# Side-chain changes in a minibinder against a bacterial YfhL ferredoxin

The target was a bacterial YfhL family 4Fe-4S dicluster ferredoxin: MALMITDECINCDVCEPECPNGAIAQGEEIYVINPKLCTECVGHYATPQCVEVCPVDCIPLNPDVVESKEQLQEKYLKLLAANPAAGSEPTLAK

The starting design was a minibinder of 88 residues: GSSPEAEARARMLVRIYRRLRREYGSRSAIMRELKKELKARGLSFLDVDLGYSKSDLDEFMSENPEMFSPRMRKRLLRHVERRARKLQ

This is the structural model for those sequences.
């Protein structure tokens, strides 16, 4: 499953740099997780790093985006294959 | 006014944060370790605003900008308001 950030977020700015897939971005009021990019850290770490660092524990599983470990692994591999940073320099980050 | 216990916790929090900042090279590493130290004391980060008035907490945070960004201050003040409404 992808993760989500709830309205308990305090904008401490620590979860975004921990995401290996760049799935977390600053939204209008709080941080937001892009479910298309979130693998729950499958392929990178044994546990979700954003969850471990969140001081208020506001990053639960997103019940609307249900994915098995096999689906998350496949997602990781697709993201890895599509990521030009793995073999090239980025052009524009924004 | 804010309770003396709330002020003591807030000062302790900043003291711990500043010590960890000297030991760790990133905000994420600092906050990860701070979370561990608070848990060992039976506290969470949200307990820092327990017993604080909105205005006193805002002043405290403004005096410690290295820890509290403007966006973070806004969210913490909302948590104080929510907690106050629930306690009535």
């Amino acid at each position: 499953m992808a993760l989500m950030i709830t309205d308990e977020c305090i904008n401490c700015d620590v979860c975004e740099p921990e995401c290996p897939n760049g799935a977390i971005a600053q939204g209008e009021e709080i941080y937001v997780i892009n479910p298309k990019l979130c693998t729950e850290c499958v392929g990178h770490y044994a546990t979700p790093q954003c969850v471990e660092v969140c001081p208020v524990d506001c990053i639960p599983l997103n019940p609307d985006v249900v994915e098995s470990k096999e689906q998350l692994q496949e997602k990781y591999l697709k993201l890895l294959a599509a990521n030009p940073a793995a073999g090239s320099e980025p052009t524009l980050a924004k | 006014g804010s309770s003396p216990e709330a002020e003591a916790r807030a000062r302790m929090l900043v003291r711990i944060y500043r010590r960890l900042r000297r030991e760790y090279g990133s905000r994420s590493a600092i906050m990860r370790e701070l979370k561990k130290e608070l848990k060992a004391r039976g506290l969470s980060f949200l307990d820092v605003d327990l017993g604080y008035s909105k205005s006193d907490l805002d002043e405290f945070m403004s005096e410690n900008p290295e820890m509290f960004s403007p966006r973070m201050r806004k969210r913490l003040l909302r948590h104080v308001e929510r907690r106050a409404r629930k306690l009535q």

The site lay mostly on target loops, where Ile10, Cys12, Val14, Pro55 and Val56 offered nonpolar surface among acidic residues such as Asp7, Glu29 and Asp57. Neighboring helices contributed Glu18 and Glu52. The binder approached with helices 2, 3 and 5.

All structures were modeled, so every effect on binding reported here is a prediction and not a measurement. Each design changed a binder residue in the reference, the best design up to that point, and was compared with it.

## 1. R78A

Arg78, in binder helix 5, formed a salt bridge with target Glu29. With alanine there, the design ranked about the same and was not kept. That bridge disappeared, as did those from binder Arg75 and Arg82 to target Asp7, suggesting that these charge pairs contributed little.

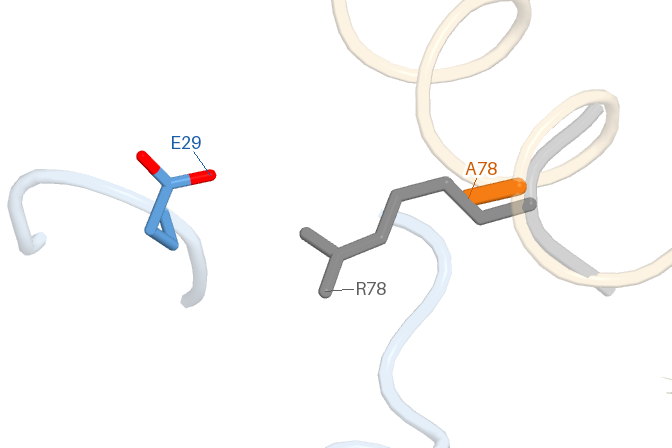
R78A beside target Glu29, with the old side chain in gray, the new one in orange and target residues in blue. Dashes in these pictures mark polar contacts in a single prediction; the text goes by what most predictions agree on, which may be fewer bonds.

## 2. K74Y

Lys74, also in helix 5, only grazed target Glu29. Tyrosine left predicted binding essentially unchanged, and the reference stood. The ring found no lasting contact, as might be expected at the margin of the site.

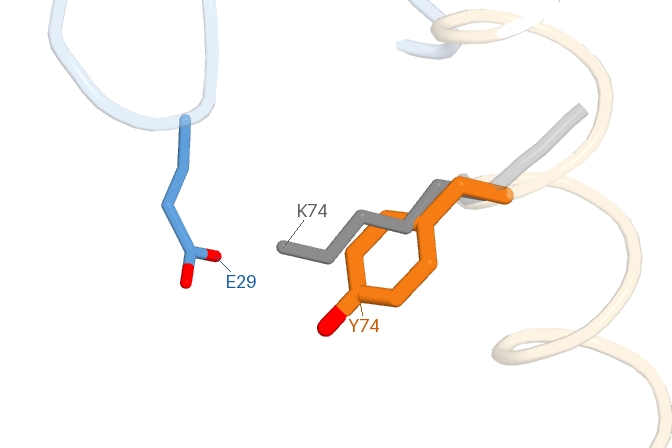
K74Y near target Glu29.

## 3. M72R

Met72, in helix 5, rested against target Ile10 and Cys12. The arginine design ranked worse and was discarded. It could not be placed on the target with confidence, so its contacts were unknown; a charged group was probably ill suited to this nonpolar patch.

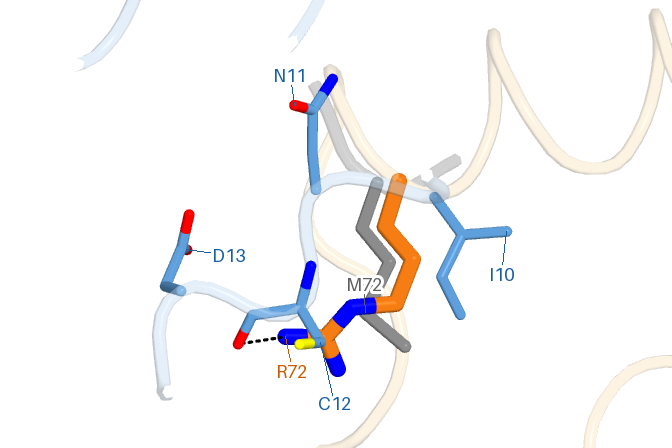
M72R with target Ile10, Asn11, Cys12 and Asp13.

## 4. H79Q

His79, in helix 5, lay against target Glu8 and hydrogen-bonded to its backbone. Glutamine made no appreciable difference to the ranking, and histidine stayed. The amide preserved the hydrogen bond, apparently an adequate substitute, although the side-on contact with Glu8 lapsed and binder Arg75 drew away from target Asn11.

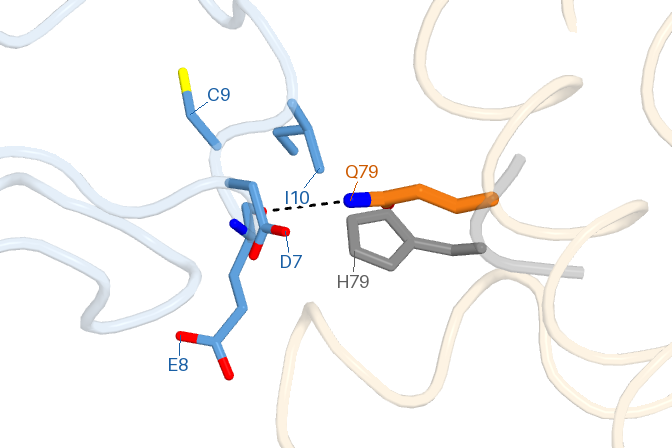
H79Q with target Asp7 through Ile10.

## 5. M31F

Met31, in helix 2, touched target Val14 and Pro55. Phenylalanine was predicted to strengthen binding, and this design became the reference. The partners stayed the same, but a broad, rigid ring plausibly covered them better than a flexible methionine.

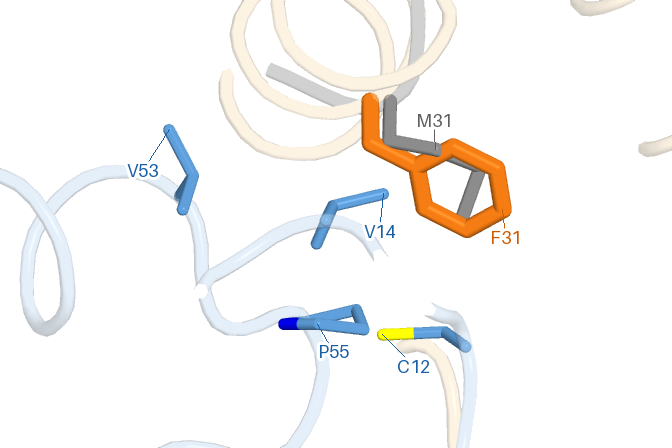
M31F among target Cys12, Val14, Val53 and Pro55.

## 6. L13F

Leu13, in helix 1, had no persistent contact with the target. The phenylalanine design ranked level with the reference and was set aside. The larger side chain did not engage the target either.

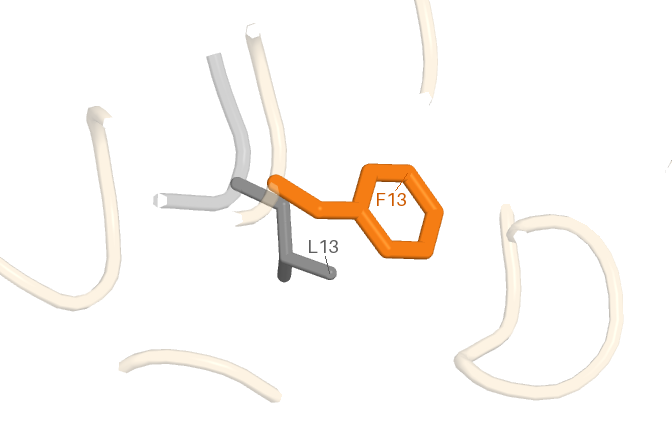
L13F, with no target residue near enough to draw.

## 7. K39S

Lys39 belonged to helix 2 but had no regular partner on the target. Shortening it to serine had little predicted effect, and lysine was retained. Serine was equally unengaged, so the positive charge seemed dispensable.

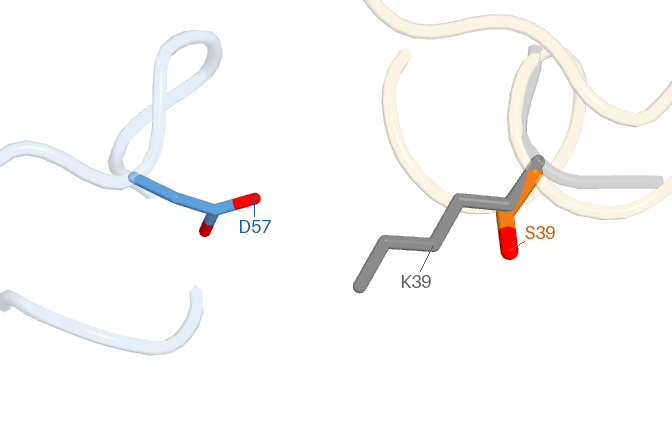
K39S near target Asp57.

## 8. H79I

His79, still bonded to the backbone of target Glu8, was replaced by isoleucine. The ranking held steady, and the change was not adopted. Isoleucine merely brushed target Glu8, Cys9 and Ile10, and binder Arg75 lost its salt bridge to Asp7. Histidine's hydrogen bond therefore appeared to be worth little here.

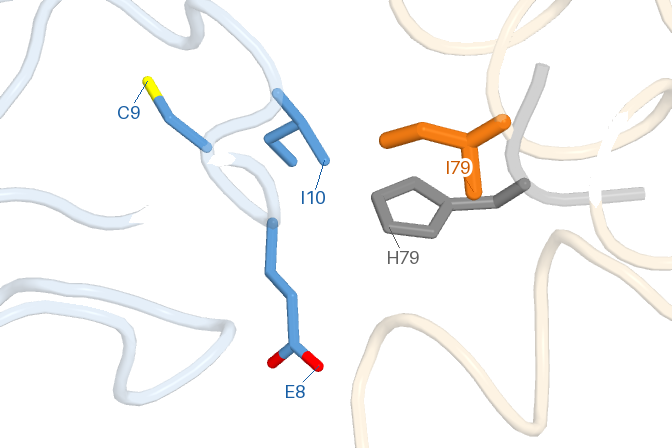
H79I with target Glu8, Cys9 and Ile10.

## 9. K35L

Lys35, in helix 2, hydrogen-bonded to the backbone of target Val51, Glu52 and Cys54, lay against Cys54 and formed a salt bridge with Asp57. Leucine was predicted to weaken binding and was rejected. It touched only target Pro55, while binder Arg78 switched from Glu29 to Asp7. The likely cost was the lost ammonium group, which suited a cluster of backbone carbonyls beside an acid.

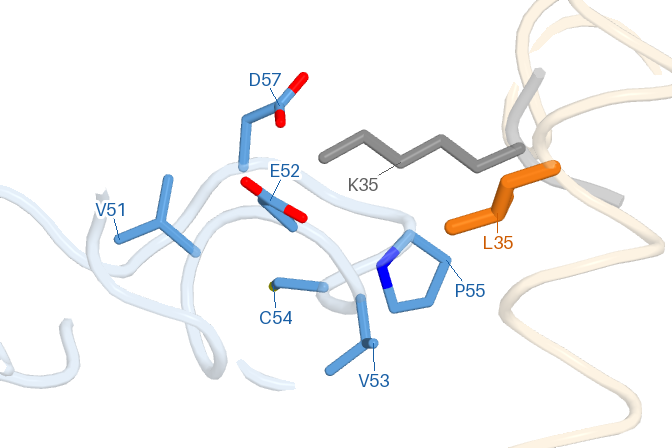
K35L with target Val51 through Pro55 and Asp57.

## 10. R27L

Arg27, in helix 2, hydrogen-bonded to the backbone of target Cys12 and leaned on Val14. With leucine the design ranked worse, so arginine remained. Contact with Val14 survived, which pointed to the missing hydrogen bond, or the charge, as the cause.

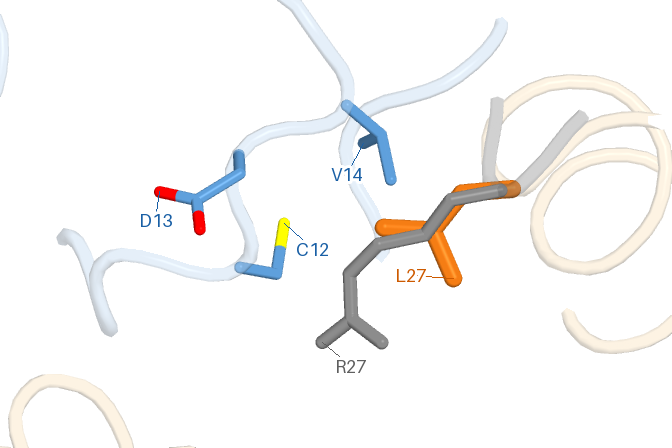
R27L beside target Cys12, Asp13 and Val14.

## 11. K35I

Lys35, with its bonds to the target backbone and Asp57, was exchanged for isoleucine. This design fell below the reference and was dropped. Like leucine, isoleucine reached only target Pro55, and binder Arg78 moved to Asp7; binder Arg32 also lost a hydrogen bond to target Gln49. Neither hydrocarbon shape seemed able to replace lysine's polar network.

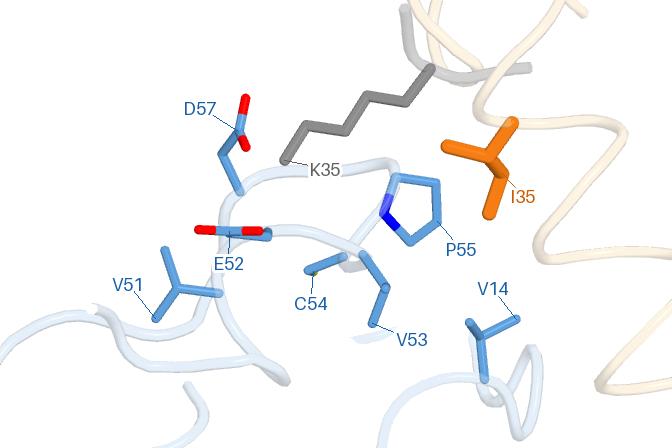
K35I with target Val14, Val51 through Pro55, and Asp57.

## 12. D49F

Binder Asp49, in helix 3, made no sustained contact with the target. Phenylalanine ranked better, giving a new reference, M31F/D49F. The ring did not engage the target either, so its contacts could not explain the gain. Elsewhere, binder Arg71 acquired a hydrogen bond to the backbone of target Gly27, and Arg78 left Glu29 for Asp7. Removing a negative charge against an acidic target, or steadying the binder's fold, may have helped.

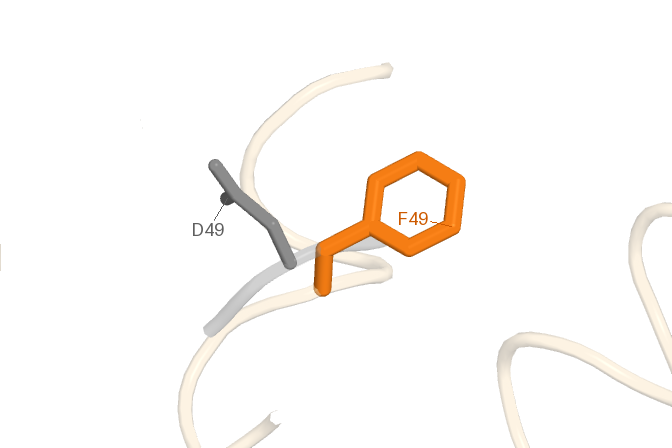
D49F, with no target residue within drawing range.

## 13. H79Q

Glutamine was tried again in place of His79, which still touched target Glu8 and bonded to its backbone. This time it was predicted to strengthen binding and was carried forward. Gln79 bonded to the backbone of target Asp7, a bond binder Arg78 gave up, and lay against Glu8 and Ile10. The contrast with design 4 suggested that its benefit depended on the intervening M31F/D49F changes.

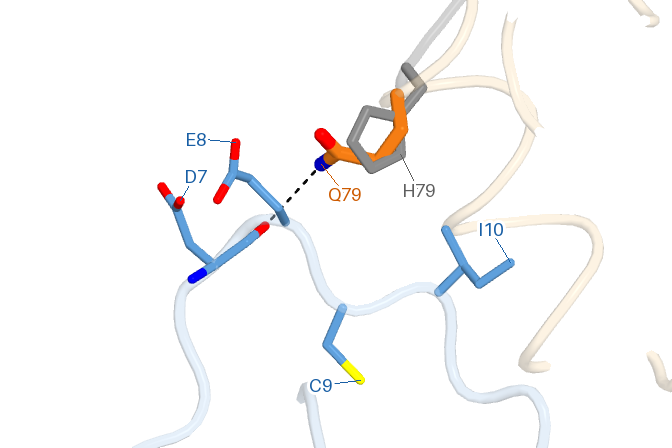
H79Q beside target Asp7, Glu8, Cys9 and Ile10.

## 14. M72Q

Met72 now nestled against target Ile10, Asn11 and Cys12. The glutamine design ranked far worse and was abandoned. Gln72 hydrogen-bonded to the backbone of Asn11 and Cys12 but no longer touched Ile10. Binder Arg71 gained a salt bridge to target Asp13, while Phe31 lost contact with Cys12 and Arg75 with Asn11. Together with M72R, this implied a need for a nonpolar side chain that added polar bonds could not offset.

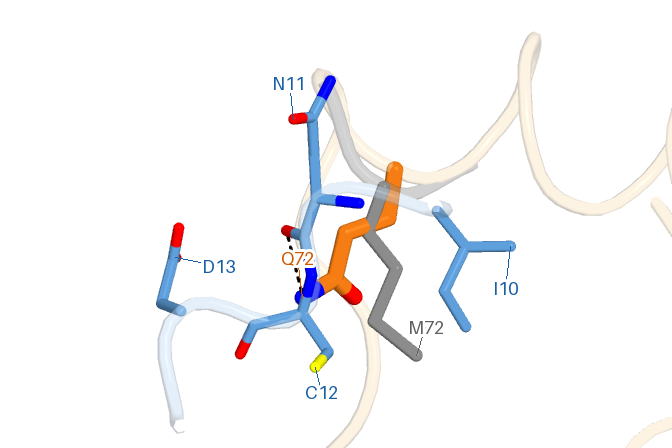
M72Q with target Ile10 through Asp13.

## 15. R75F

Arg75, in helix 5, bonded to the backbone of target Asp7 and Cys9 and lay across Ile10, Asn11 and Ile30. Phenylalanine ranked about equally and was not taken up. The ring lost the hydrogen bonds but covered the same surface plus Glu29. Binder Arg71 gained backbone bonds to target Glu28 and Glu29, while Phe31 parted from Cys12 and Met72 from Ile10. Gains and losses presumably balanced.

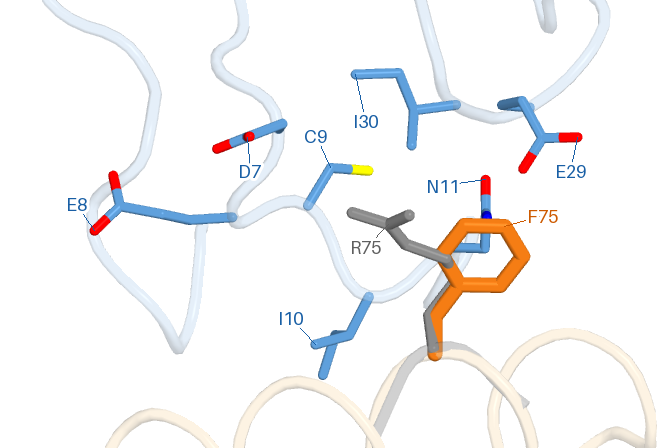
R75F with target Asp7 through Asn11, Glu29 and Ile30.

## 16. Q79N

Gln79, which bonded to the backbone of target Asp7 and touched Glu8 and Ile10, was shortened to asparagine. Predicted binding hardly moved, and glutamine stayed. Asn79 bonded to the backbone of Glu8 and Cys9 instead, and binder Ser28 lost its close fit against target Val14. The loop apparently accommodated either amide.

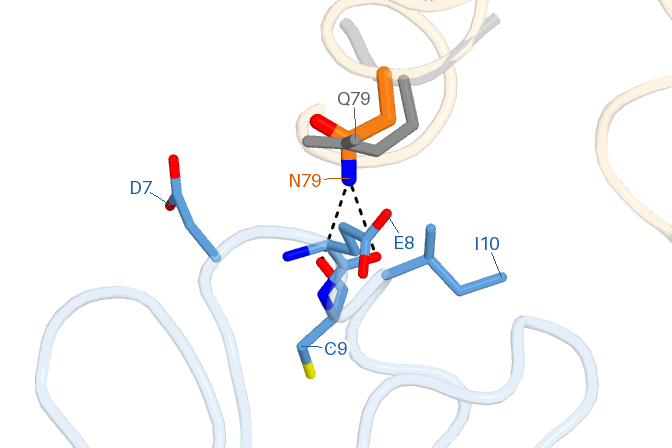
Q79N with target Asp7 through Ile10.

## 17. F31L

Phe31 by now spanned target Cys12, Val14 and Pro55. Leucine was predicted to weaken binding, so the ring was kept. Leu31 reached only Val14, and binder Ser28 no longer fitted closely against that residue. As the comparison with methionine had suggested, this patch seemed to reward aromatic bulk beyond hydrophobicity alone.

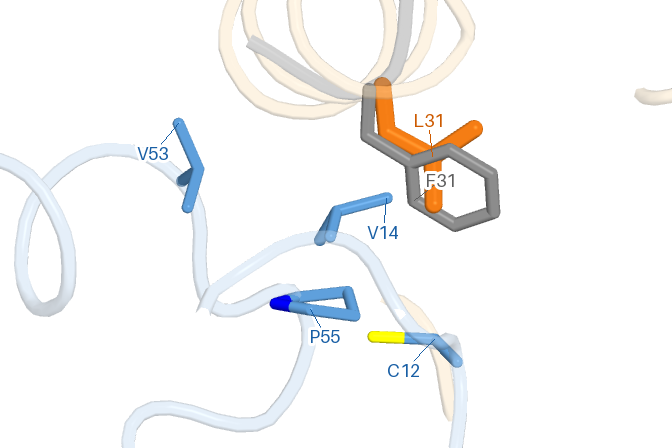
F31L among target Cys12, Val14, Val53 and Pro55.

## 18. K39R

Lys39, still without a target partner, was changed to arginine. The ranking was much as before, and the reference was unchanged. Arg39 made only glancing contact with target Asp57, and binder Phe31 lost touch with Cys12. Like serine, arginine suggested a tolerant position.

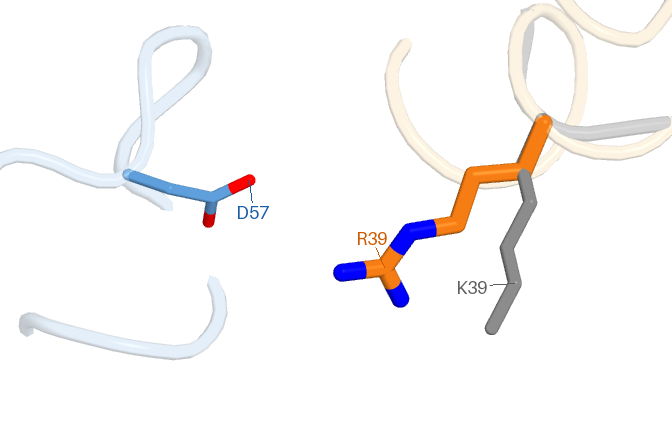
K39R near target Asp57.

## 19. F45Y

Phe45, in helix 3, sat against target Ile10 and Pro55. The tyrosine design ranked alongside the reference without replacing it. The ring kept both partners, and the hydroxyl added no evident interaction.

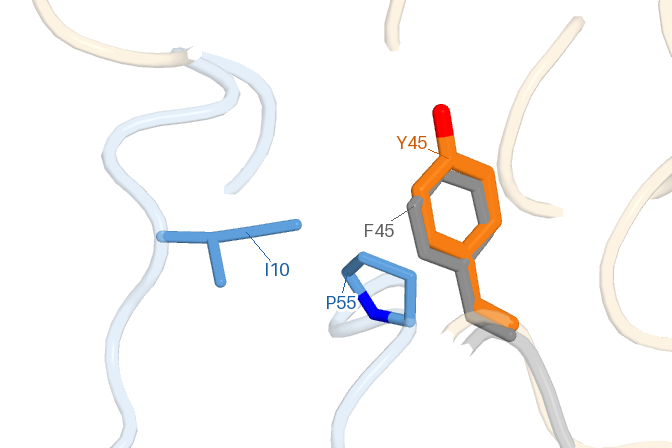
F45Y with target Ile10 and Pro55.

## The best design and the preferences of the target

The best design was M31F/D49F/H79Q, from design 13. It ranked far better than the start, and its interface was predicted with confidence.

Its sequence was: GSSPEAEARARMLVRIYRRLRREYGSRSAIFRELKKELKARGLSFLDVFLGYSKSDLDEFMSENPEMFSPRMRKRLLRQVERRARKLQ

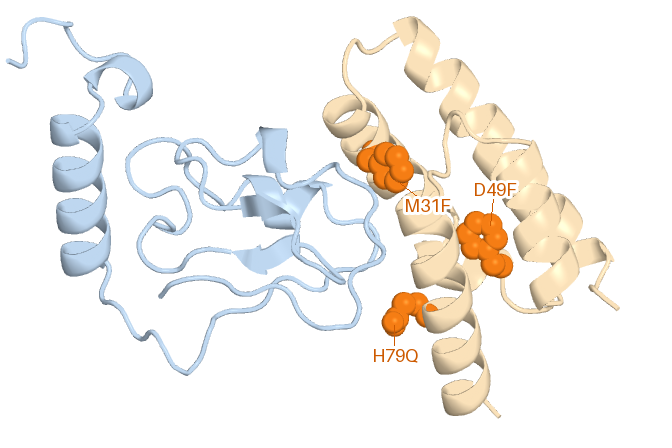
The final complex, with the target in pale blue, the binder in pale orange and the side chains changed from the start as orange spheres.

The predictions favored a nonpolar center: an aromatic ring at binder position 31 over target Cys12, Val14 and Pro55, methionine at 72 against Ile10 and Cys12, and phenylalanine or tyrosine at 45. Around it, they favored long basic side chains reaching the target backbone, namely Lys35 by Val51, Glu52, Cys54 and Asp57, and Arg27 by Cys12. Binder Ser28, Arg32, Leu46, Arg71, Leu76 and Arg82 also made contact, but were never varied.

In the final background, an amide suited position 79, and position 75 accepted arginine or phenylalanine. Phenylalanine was preferred to aspartate at 49, apparently for indirect reasons, while the changes tried at 13, 39, 74 and 78 mattered little. The substitutions to avoid, according to the models, were polar or charged residues at 72, smaller aliphatic ones at 31, and hydrocarbon replacements for Arg27 or Lys35.